# A nanobody against the small subunit of molybdopterin converting factor

An arginine on one of the target's helices shows how much a single side chain can offer: in the starting model it forms a salt bridge, makes a hydrogen bond and lies against an aromatic ring of the binder. The target is the small subunit of molybdopterin converting factor from Archaeoglobales, and the binder is a nanobody.

Target sequence: MRCTLELFATLREKYRVKKLDVEFEGDLHDFFVSASRILGEEFLNDVYSNFEERIFRDDRLITVNGRNLKDIKGIPQLKDGDLIAVFPPVAGG

Starting nanobody: QVQLQESGGGLVQAGGSLRLSCAASGSIESINLMGWYRQAPGKQRELVAHSYSDGSTDYADSVKGRFTISRDNAKNTVYLQMNSLKPEDTAVYYCNAYIKTRGGYLPNYWGQGTQVTVSS

Modelled complex:
């Protein structure tokens, strides 16, 4: 399955990429792990507050097809061609 | 600028072998991902194999045990050894890479494709 990661603002500058096509099997966790194999393991710190417990950061916007991850109950159902966007923390940092 | 050049495609009988090559050239700082995709007539382009900079690899289930991806970092080249070829492997094979250029970019690059035809 292939989904697209989109990075915004300072994350775009940090990784020097706007969009990344990611091949993976599984759920959103597997998507981010697969992306980190391309971007580097430090990318997981931009997404997780606790990687081992699979707890996503809540100080920034993460969306699945434009929907805020906080508004999605349970594990998001991903399909081929979905867009996952990650933004840096809001102003103040 | 980075350019990807594939070679090694052709016609082979079922059960045979081919070795594809993809050489990257240009202003390369690092190669984060190189790999192969394929597209058969009337089908979606699909992943065949990835080689990551840490030496790890991924394969499509349909090619596991038959195909081997390998990498020569000195030549910025990835290889796909395709053994026990089947007619279902007939496709255009595309090289794909994420390459950090001098200046810190990590854009996605595609080759032009090389035809692999497996006759029964």
């Amino acid at each position: 399955m292939r989904c697209t990661l989109e990075l915004f603002a300072t994350l775009r500058e940090k990784y020097r990429v706007k969009k990344l096509d990611v091949e993976f099997e599984g759920d959103l966790h597997d998507f981010f792990v697969s992306a980190s194999r391309i971007l580097g393991e430090e990318f997981l710190n931009d997404v997780y507050s606790n990687f081992e417990e699979r707890i996503f950061r809540d100080d920034r916007l993460i969306t699945v097809n434009g929907r805020n991850l906080k508004d999605i109950k349970g594990i998001p159902q991903l399909k081929d061609g979905d867009l996952i966007a990650v933004f840096p923390p809001v102003a103040g940092g | 600028q980075v350019q990807l050049q594939e070679s090694g495609g052709g016609l082979v009988q079922a059960g045979g072998s081919l070795r594809l090559s993809c050489a990257a050239s240009g202003s390369i700082e690092s190669i984060n991902l190189m790999g192969w995709y394929r597209q058969a007539p009337g089908k979606q382009r699909e992943l065949v194999a990835h080689s990551y900079s840490d030496g790890s690899t991924d394969y499509a289930d349909s090619v596991k045990g038959r195909f081997t991806i390998s990498r020569d970092n000195a030549k910025n080249t990835v290889y796909l050894q395709m053994n026990s070829l089947k007619p279902e492997d007939t496709a255009v094979y595309y090289c794909n890479a994420y390459i950090k250029t001098r200046g810190g970019y990590l854009p996605n690059y595609w080759g032009q494709g090389t035809q692999v035809t497996v006759s029964s």

Every structure here is a computer prediction, and every outcome is calculated from the modelled interface rather than measured. Residues are numbered sequentially along each chain, without an antibody numbering scheme.

That arginine is target R37, and it meets Y52, S56 and D58 of the nanobody's second binding loop, CDR2. CDR1 sits against target I38, the framework against target E23, and CDR3 along target R16, L20 and D21. Each round makes one change to the best design so far and is judged against that design.

## CDR1 and CDR3

What happens with E29→F, which trades an acid in CDR1 for an aromatic ring? The change is predicted to impair binding severely. E29 has no stable contact in the starting model, yet with phenylalanine the nanobody can no longer be placed reliably on the target. The starting contacts do not explain the loss.

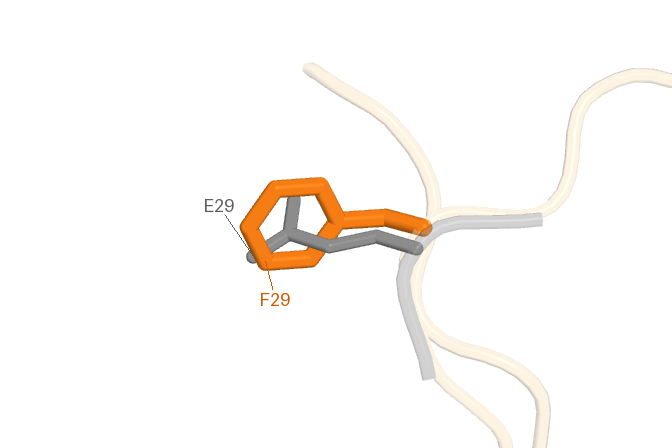
E29→F is overlaid on the earlier pose, with the old side chain gray and the new one orange; target residues, blue in these close-ups, are too distant to appear here. Each close-up shows one of several predicted models, with close polar atoms joined by dashes; the text counts only contacts that most of the models share.

How about Y98→F in CDR3, which removes a hydroxyl group? Predicted affinity falls. Y98 rests on target L20 and hydrogen-bonds to the backbone of target D21, both in a strand, while the variant's placement is uncertain. Phenylalanine keeps the ring, so the hydroxyl's hydrogen bond is probably what is missed.

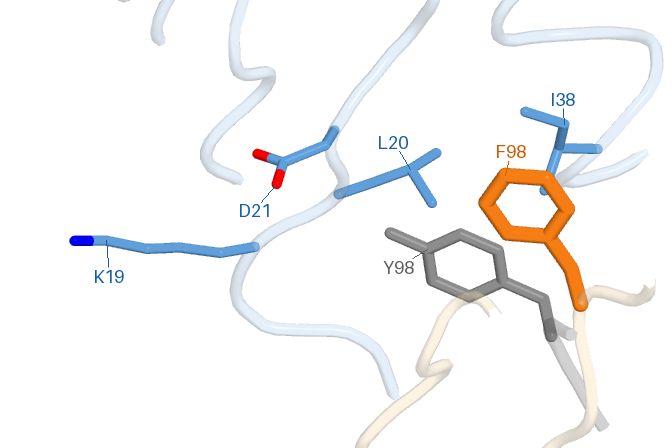
Y98→F is shown with target K19, L20, D21 and I38.

What does G104→P do, further along CDR3? It underperforms badly in silico. G104 only grazes target R16, and the proline variant finds no dependable binding position. Glycine allows backbone angles that proline forbids, so the loop may need that freedom.

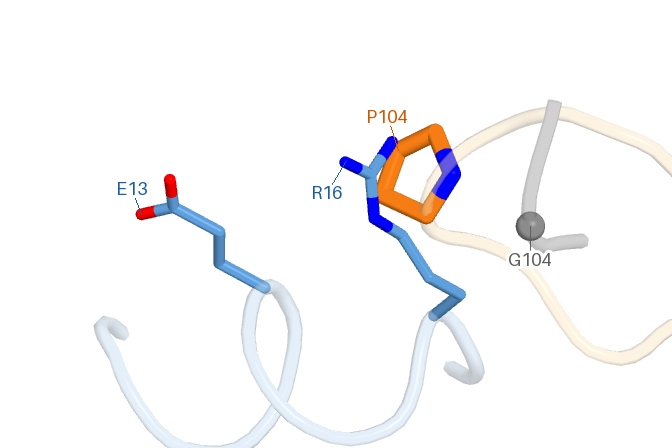
G104→P is laid onto the earlier pose beside target E13 and R16.

And if N108→S puts a shorter polar side chain in CDR3? Predicted affinity drops steeply. N108 makes only glancing contact with target D21, but with serine the model of the complex becomes unreliable. So light a contact hardly explains this, and the asparagine may instead support the loop's shape.

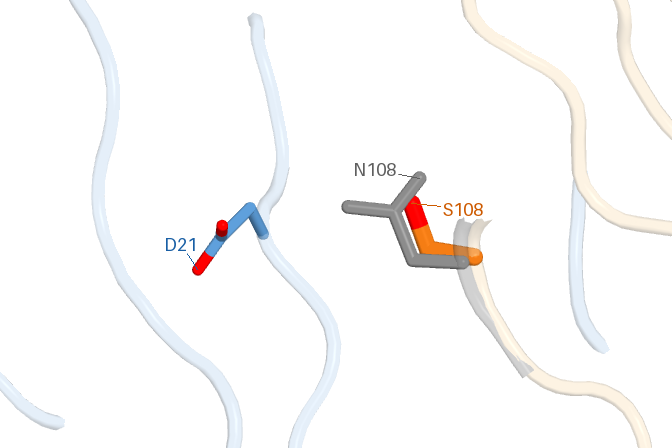
N108→S is superimposed on the earlier pose near target D21.

How does Y98→D fare, with a short acid replacing the ring? It is predicted to weaken binding greatly, and no convincing complex emerges. Aspartate probably cannot cover target L20 or reach the backbone of target D21 as tyrosine does, and it would bring negative charge toward that acidic residue.

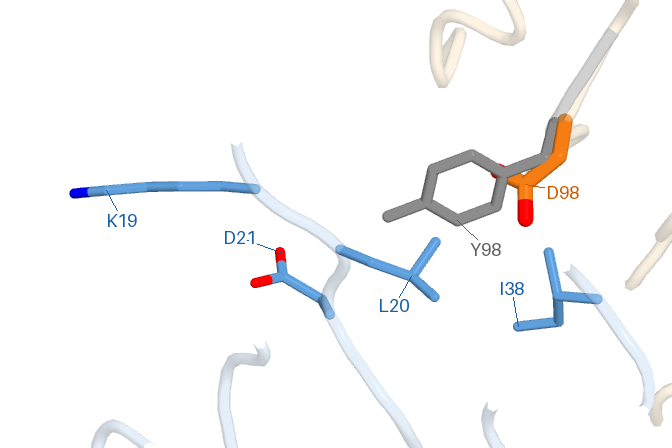
Y98→D is set on the earlier pose among target K19, L20, D21 and I38.

What of the opposite charge, Y98→R? Predicted affinity falls sharply. Arginine could in principle pair with target D21, but no trustworthy arrangement replaces the tyrosine's packing and backbone hydrogen bond. With both charges disfavored, shape and hydrogen-bond geometry seem to matter more here.

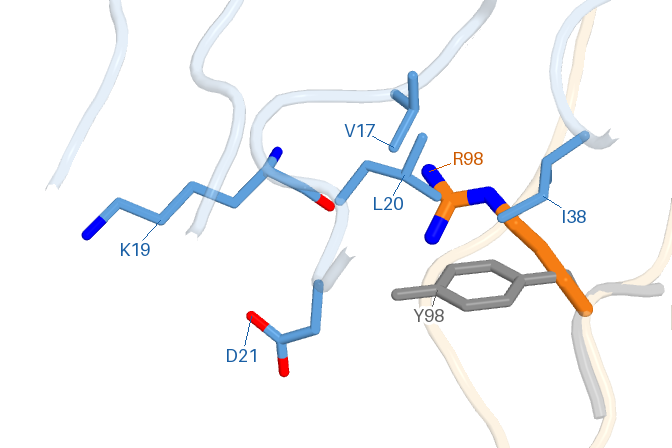
Y98→R is overlaid on the earlier pose with target V17, K19, L20, D21 and I38.

## CDR2 and CDR3

What follows from T57→L, which puts a larger, nonpolar side chain in CDR2? Predicted binding is essentially unchanged. Threonine and leucine both just brush target R37, which suggests that this side chain contributes little to the interface. The change is not kept.

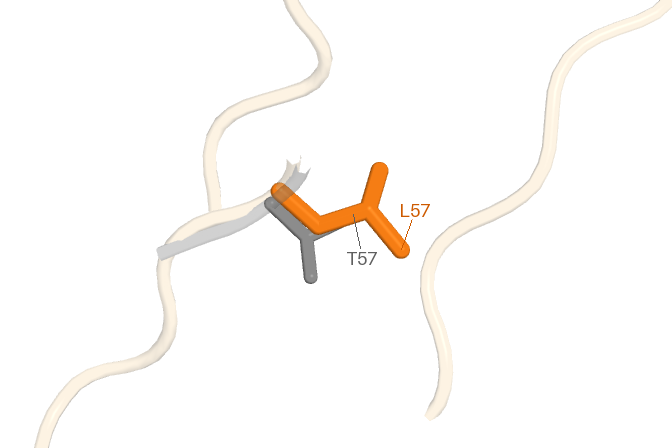
T57→L is shown with no target residue near enough to draw.

Suppose Y105→S takes a ring out of CDR3 but leaves a hydroxyl: what then? The variant underperforms by a wide margin in silico. Y105 only skims target R16 in the starting model, yet serine leaves the docking unresolved. The ring may do more, perhaps in shaping the loop, than that contact reveals.

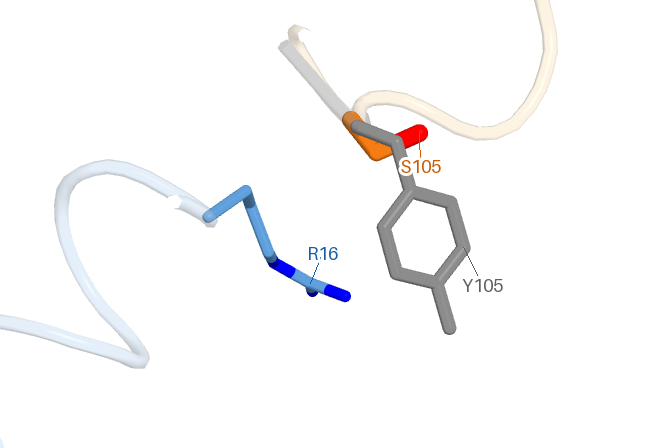
Y105→S is placed on the earlier pose next to target R16.

How does the same exchange work out as Y98→S? It is predicted to impair binding heavily, with no well-defined complex. Serine is probably too short to cover target L20 or reach the backbone of target D21. Taken together, the replacements suggest that position 98 needs both ring and hydroxyl, and keeping the ring alone costs least.

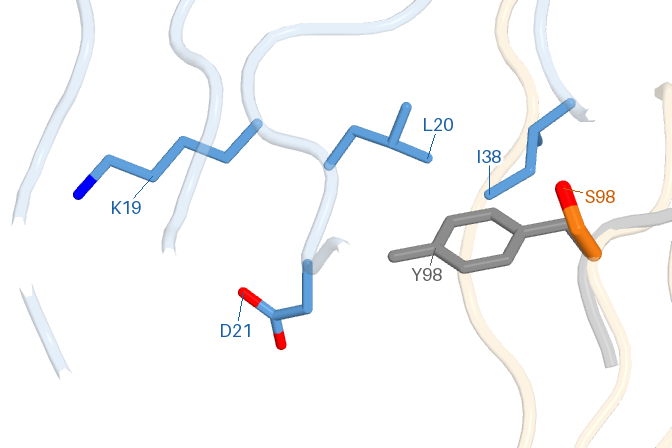
Y98→S is laid over the earlier pose with target K19, L20, D21 and I38.

What does H50→Y bring, with a larger ring at the start of CDR2? Predicted affinity falls a long way. H50 lies against target E23, whereas the tyrosine variant has no reliable fit. One plausible reading is that the longer side chain crowds a spot where nanobody Y37 and L47 also meet that glutamate.

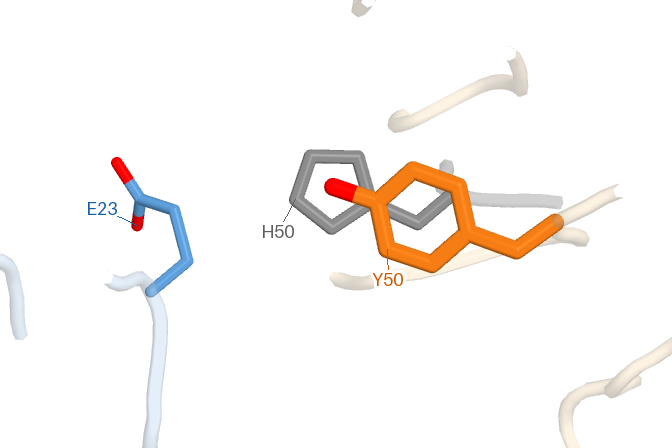
H50→Y is shown beside target E23.

Where does Y105→P, a proline in CDR3, leave the design? It underperforms markedly in silico. The tyrosine's faint contact with target R16 gives way to an uncertain placement of the whole nanobody. Proline constrains the backbone, but since serine also fares poorly, loss of the ring is the simpler inference.

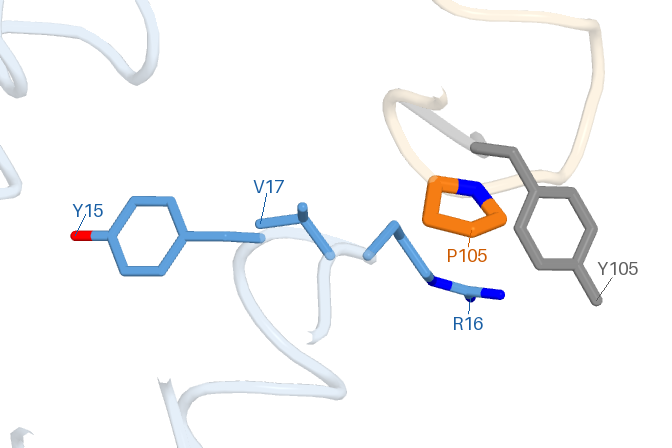
Y105→P is superimposed on the earlier pose with target Y15, R16 and V17.

And a proline nearer the end of that loop, N108→P? The change is predicted to impair binding. The marginal contact with target D21 again explains little, and the variant cannot be positioned with confidence. Proline costs less than serine does, but neither seems to reproduce what asparagine offers the loop.

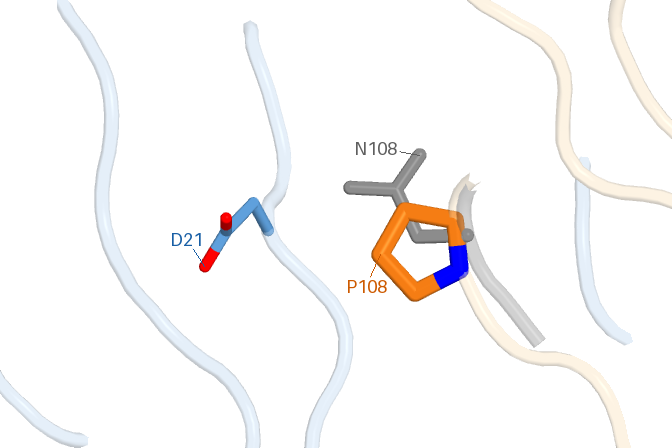
N108→P is set on the earlier pose beside target D21.

What happens when Y52→D adds an acid to CDR2? Predicted affinity plunges. Y52 lies against target R37 and I38, and with aspartate no credible docking is found. An acid near an arginine looks attractive on paper, but it probably cannot replace a broad ring covering this part of the helix.

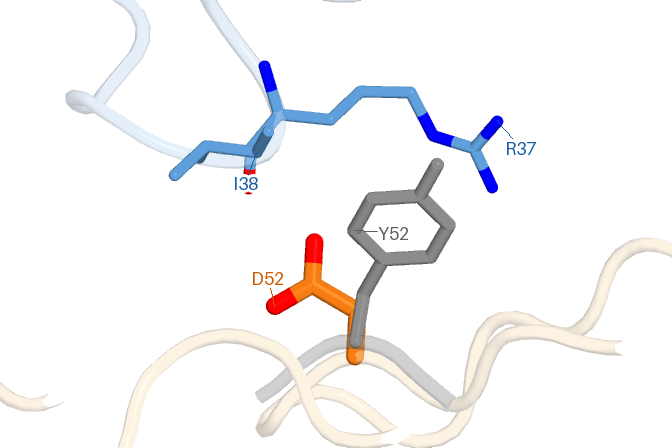
Y52→D is overlaid on the earlier pose with target R37 and I38.

How does an acid do elsewhere in CDR2, as S56→E? It is predicted to impair binding strongly. S56 hydrogen-bonds to target R37, while the glutamate variant has no settled position. Glutamate may be too long for that geometry, and it may repel nanobody D58, which already pairs with the arginine.

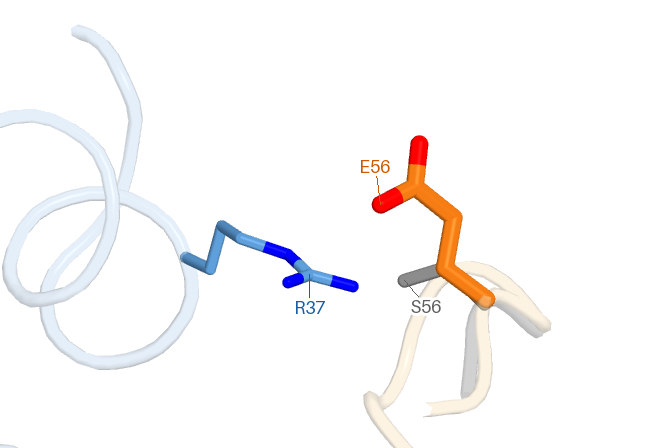
S56→E is laid onto the earlier pose next to target R37.

What about Y52→L, which is nonpolar but has no ring? It underperforms severely in silico. The tyrosine's packing against target R37 and I38 has no clear counterpart, because the modelled complex is unreliable. Alongside the aspartate result, this suggests that the helix favors tyrosine's size and flat face, though its hydroxyl could matter too.

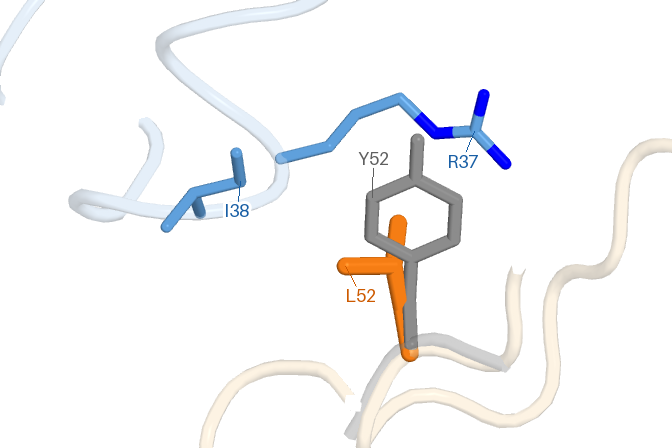
Y52→L is placed on the earlier pose with target R37 and I38.

## CDR3 and the loop around target R16

What comes of G104→L, which adds a branched side chain where there is none? Predicted affinity falls steeply. Glycine sits at the very edge of contact with target R16, and leucine leaves the binding position in doubt. As with proline, the likely cause is that this spot needs glycine's small size or backbone freedom.

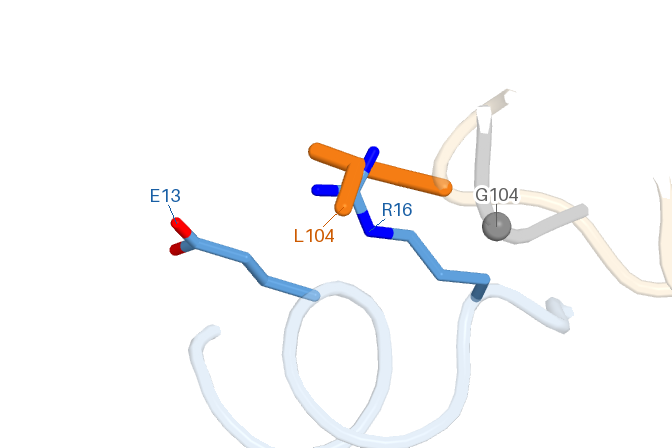
G104→L is superimposed on the earlier pose near target E13 and R16.

What does K100→R do, exchanging one positive side chain in CDR3 for another? It is predicted to improve binding. K100 has no lasting target contact, whereas R100 hydrogen-bonds to the backbone of target Y15 and lies against target R16. This brings like charges close, but arginine's flat guanidinium group can stack and donate hydrogen bonds, which apparently outweighs the repulsion. The variant replaces the starting nanobody as the best design so far.

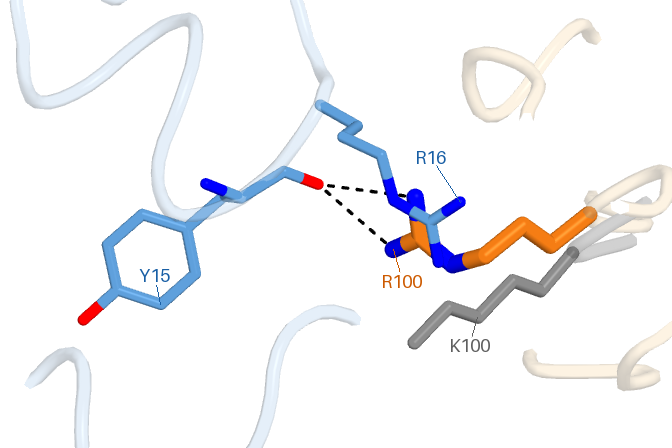
K100→R is shown with target Y15 and R16.

With R100 in place, how does P107→T in CDR3 turn out? It outperforms the best design so far by a large margin in silico, and it is kept. Neither proline nor threonine holds a steady contact with the target, and the gains appear elsewhere. Nanobody Y37 gains a hydrogen bond to target E23, nanobody T101 gains a backbone hydrogen bond to target R16, and nanobody Y105 settles against target E13. Removing proline's constraint may let the loop, and the nanobody with it, seat more closely.

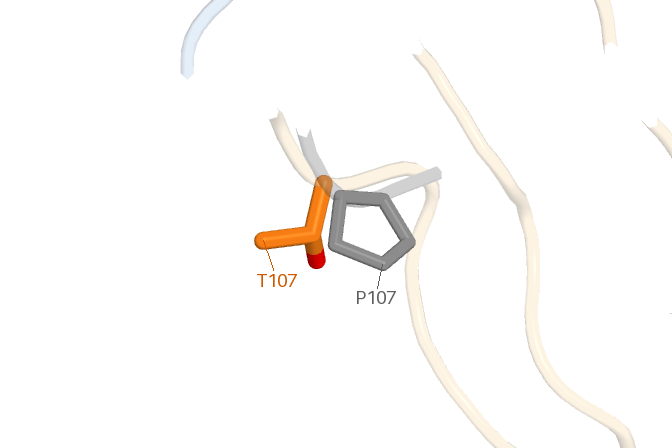
P107→T is shown with no target residue within drawing distance.

## The whole interface

The best design overall carries K100→R and P107→T. Its predicted binding is far better than that of the starting nanobody, and its interface is modelled with confidence.

Final nanobody: QVQLQESGGGLVQAGGSLRLSCAASGSIESINLMGWYRQAPGKQRELVAHSYSDGSTDYADSVKGRFTISRDNAKNTVYLQMNSLKPEDTAVYYCNAYIRTRGGYLTNYWGQGTQVTVSS

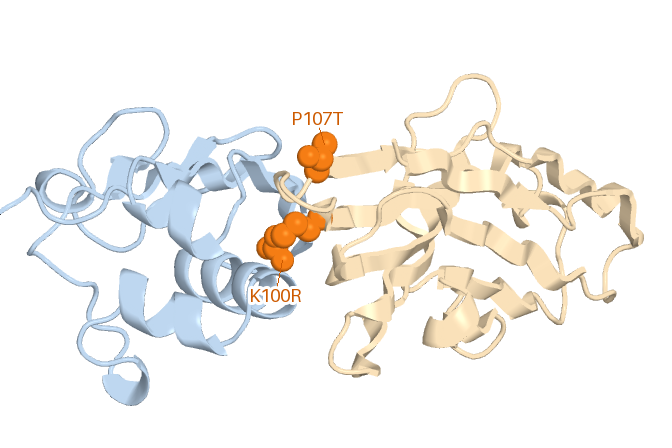
The whole final complex shows the target in pale blue and the nanobody in pale orange, with the changed side chains, R100 and T107, as orange spheres.

So what does this target want from a binder? At the helix bearing target R37 and I38, the predictions favor a tyrosine at nanobody position 52 and a small hydrogen-bonding serine at 56, beside the salt bridge from D58. Along the target's strands, they favor nanobody Y98, with both ring and hydroxyl, and histidine over tyrosine at 50. Nanobody N32 and L33 cover target I38, nanobody L47 meets target E23, and nanobody Y37 hydrogen-bonds to target R2 and E23, although these binder positions, like D58, are untested.

Around target R16, the predictions favor arginine at nanobody position 100 and, in its company, threonine over proline at 107. Nanobody T101, G104 and L106 then hold target R16 through backbone hydrogen bonds. Some residues that look idle at the start are engaged in the final model: nanobody E29 forms a salt bridge with target R16, and nanobody Y105 spreads across target R12, E13, R16, V17 and K18. This may be why replacing them is so costly.

The predictions argue against removing the interface tyrosines, adding a charge merely because an opposite one is nearby, and replacing nanobody E29, G104 or N108 because their starting contacts look unimportant. They favor a binder that keeps its rings against the target's helix and strand while CDR3 fits closely around target R16.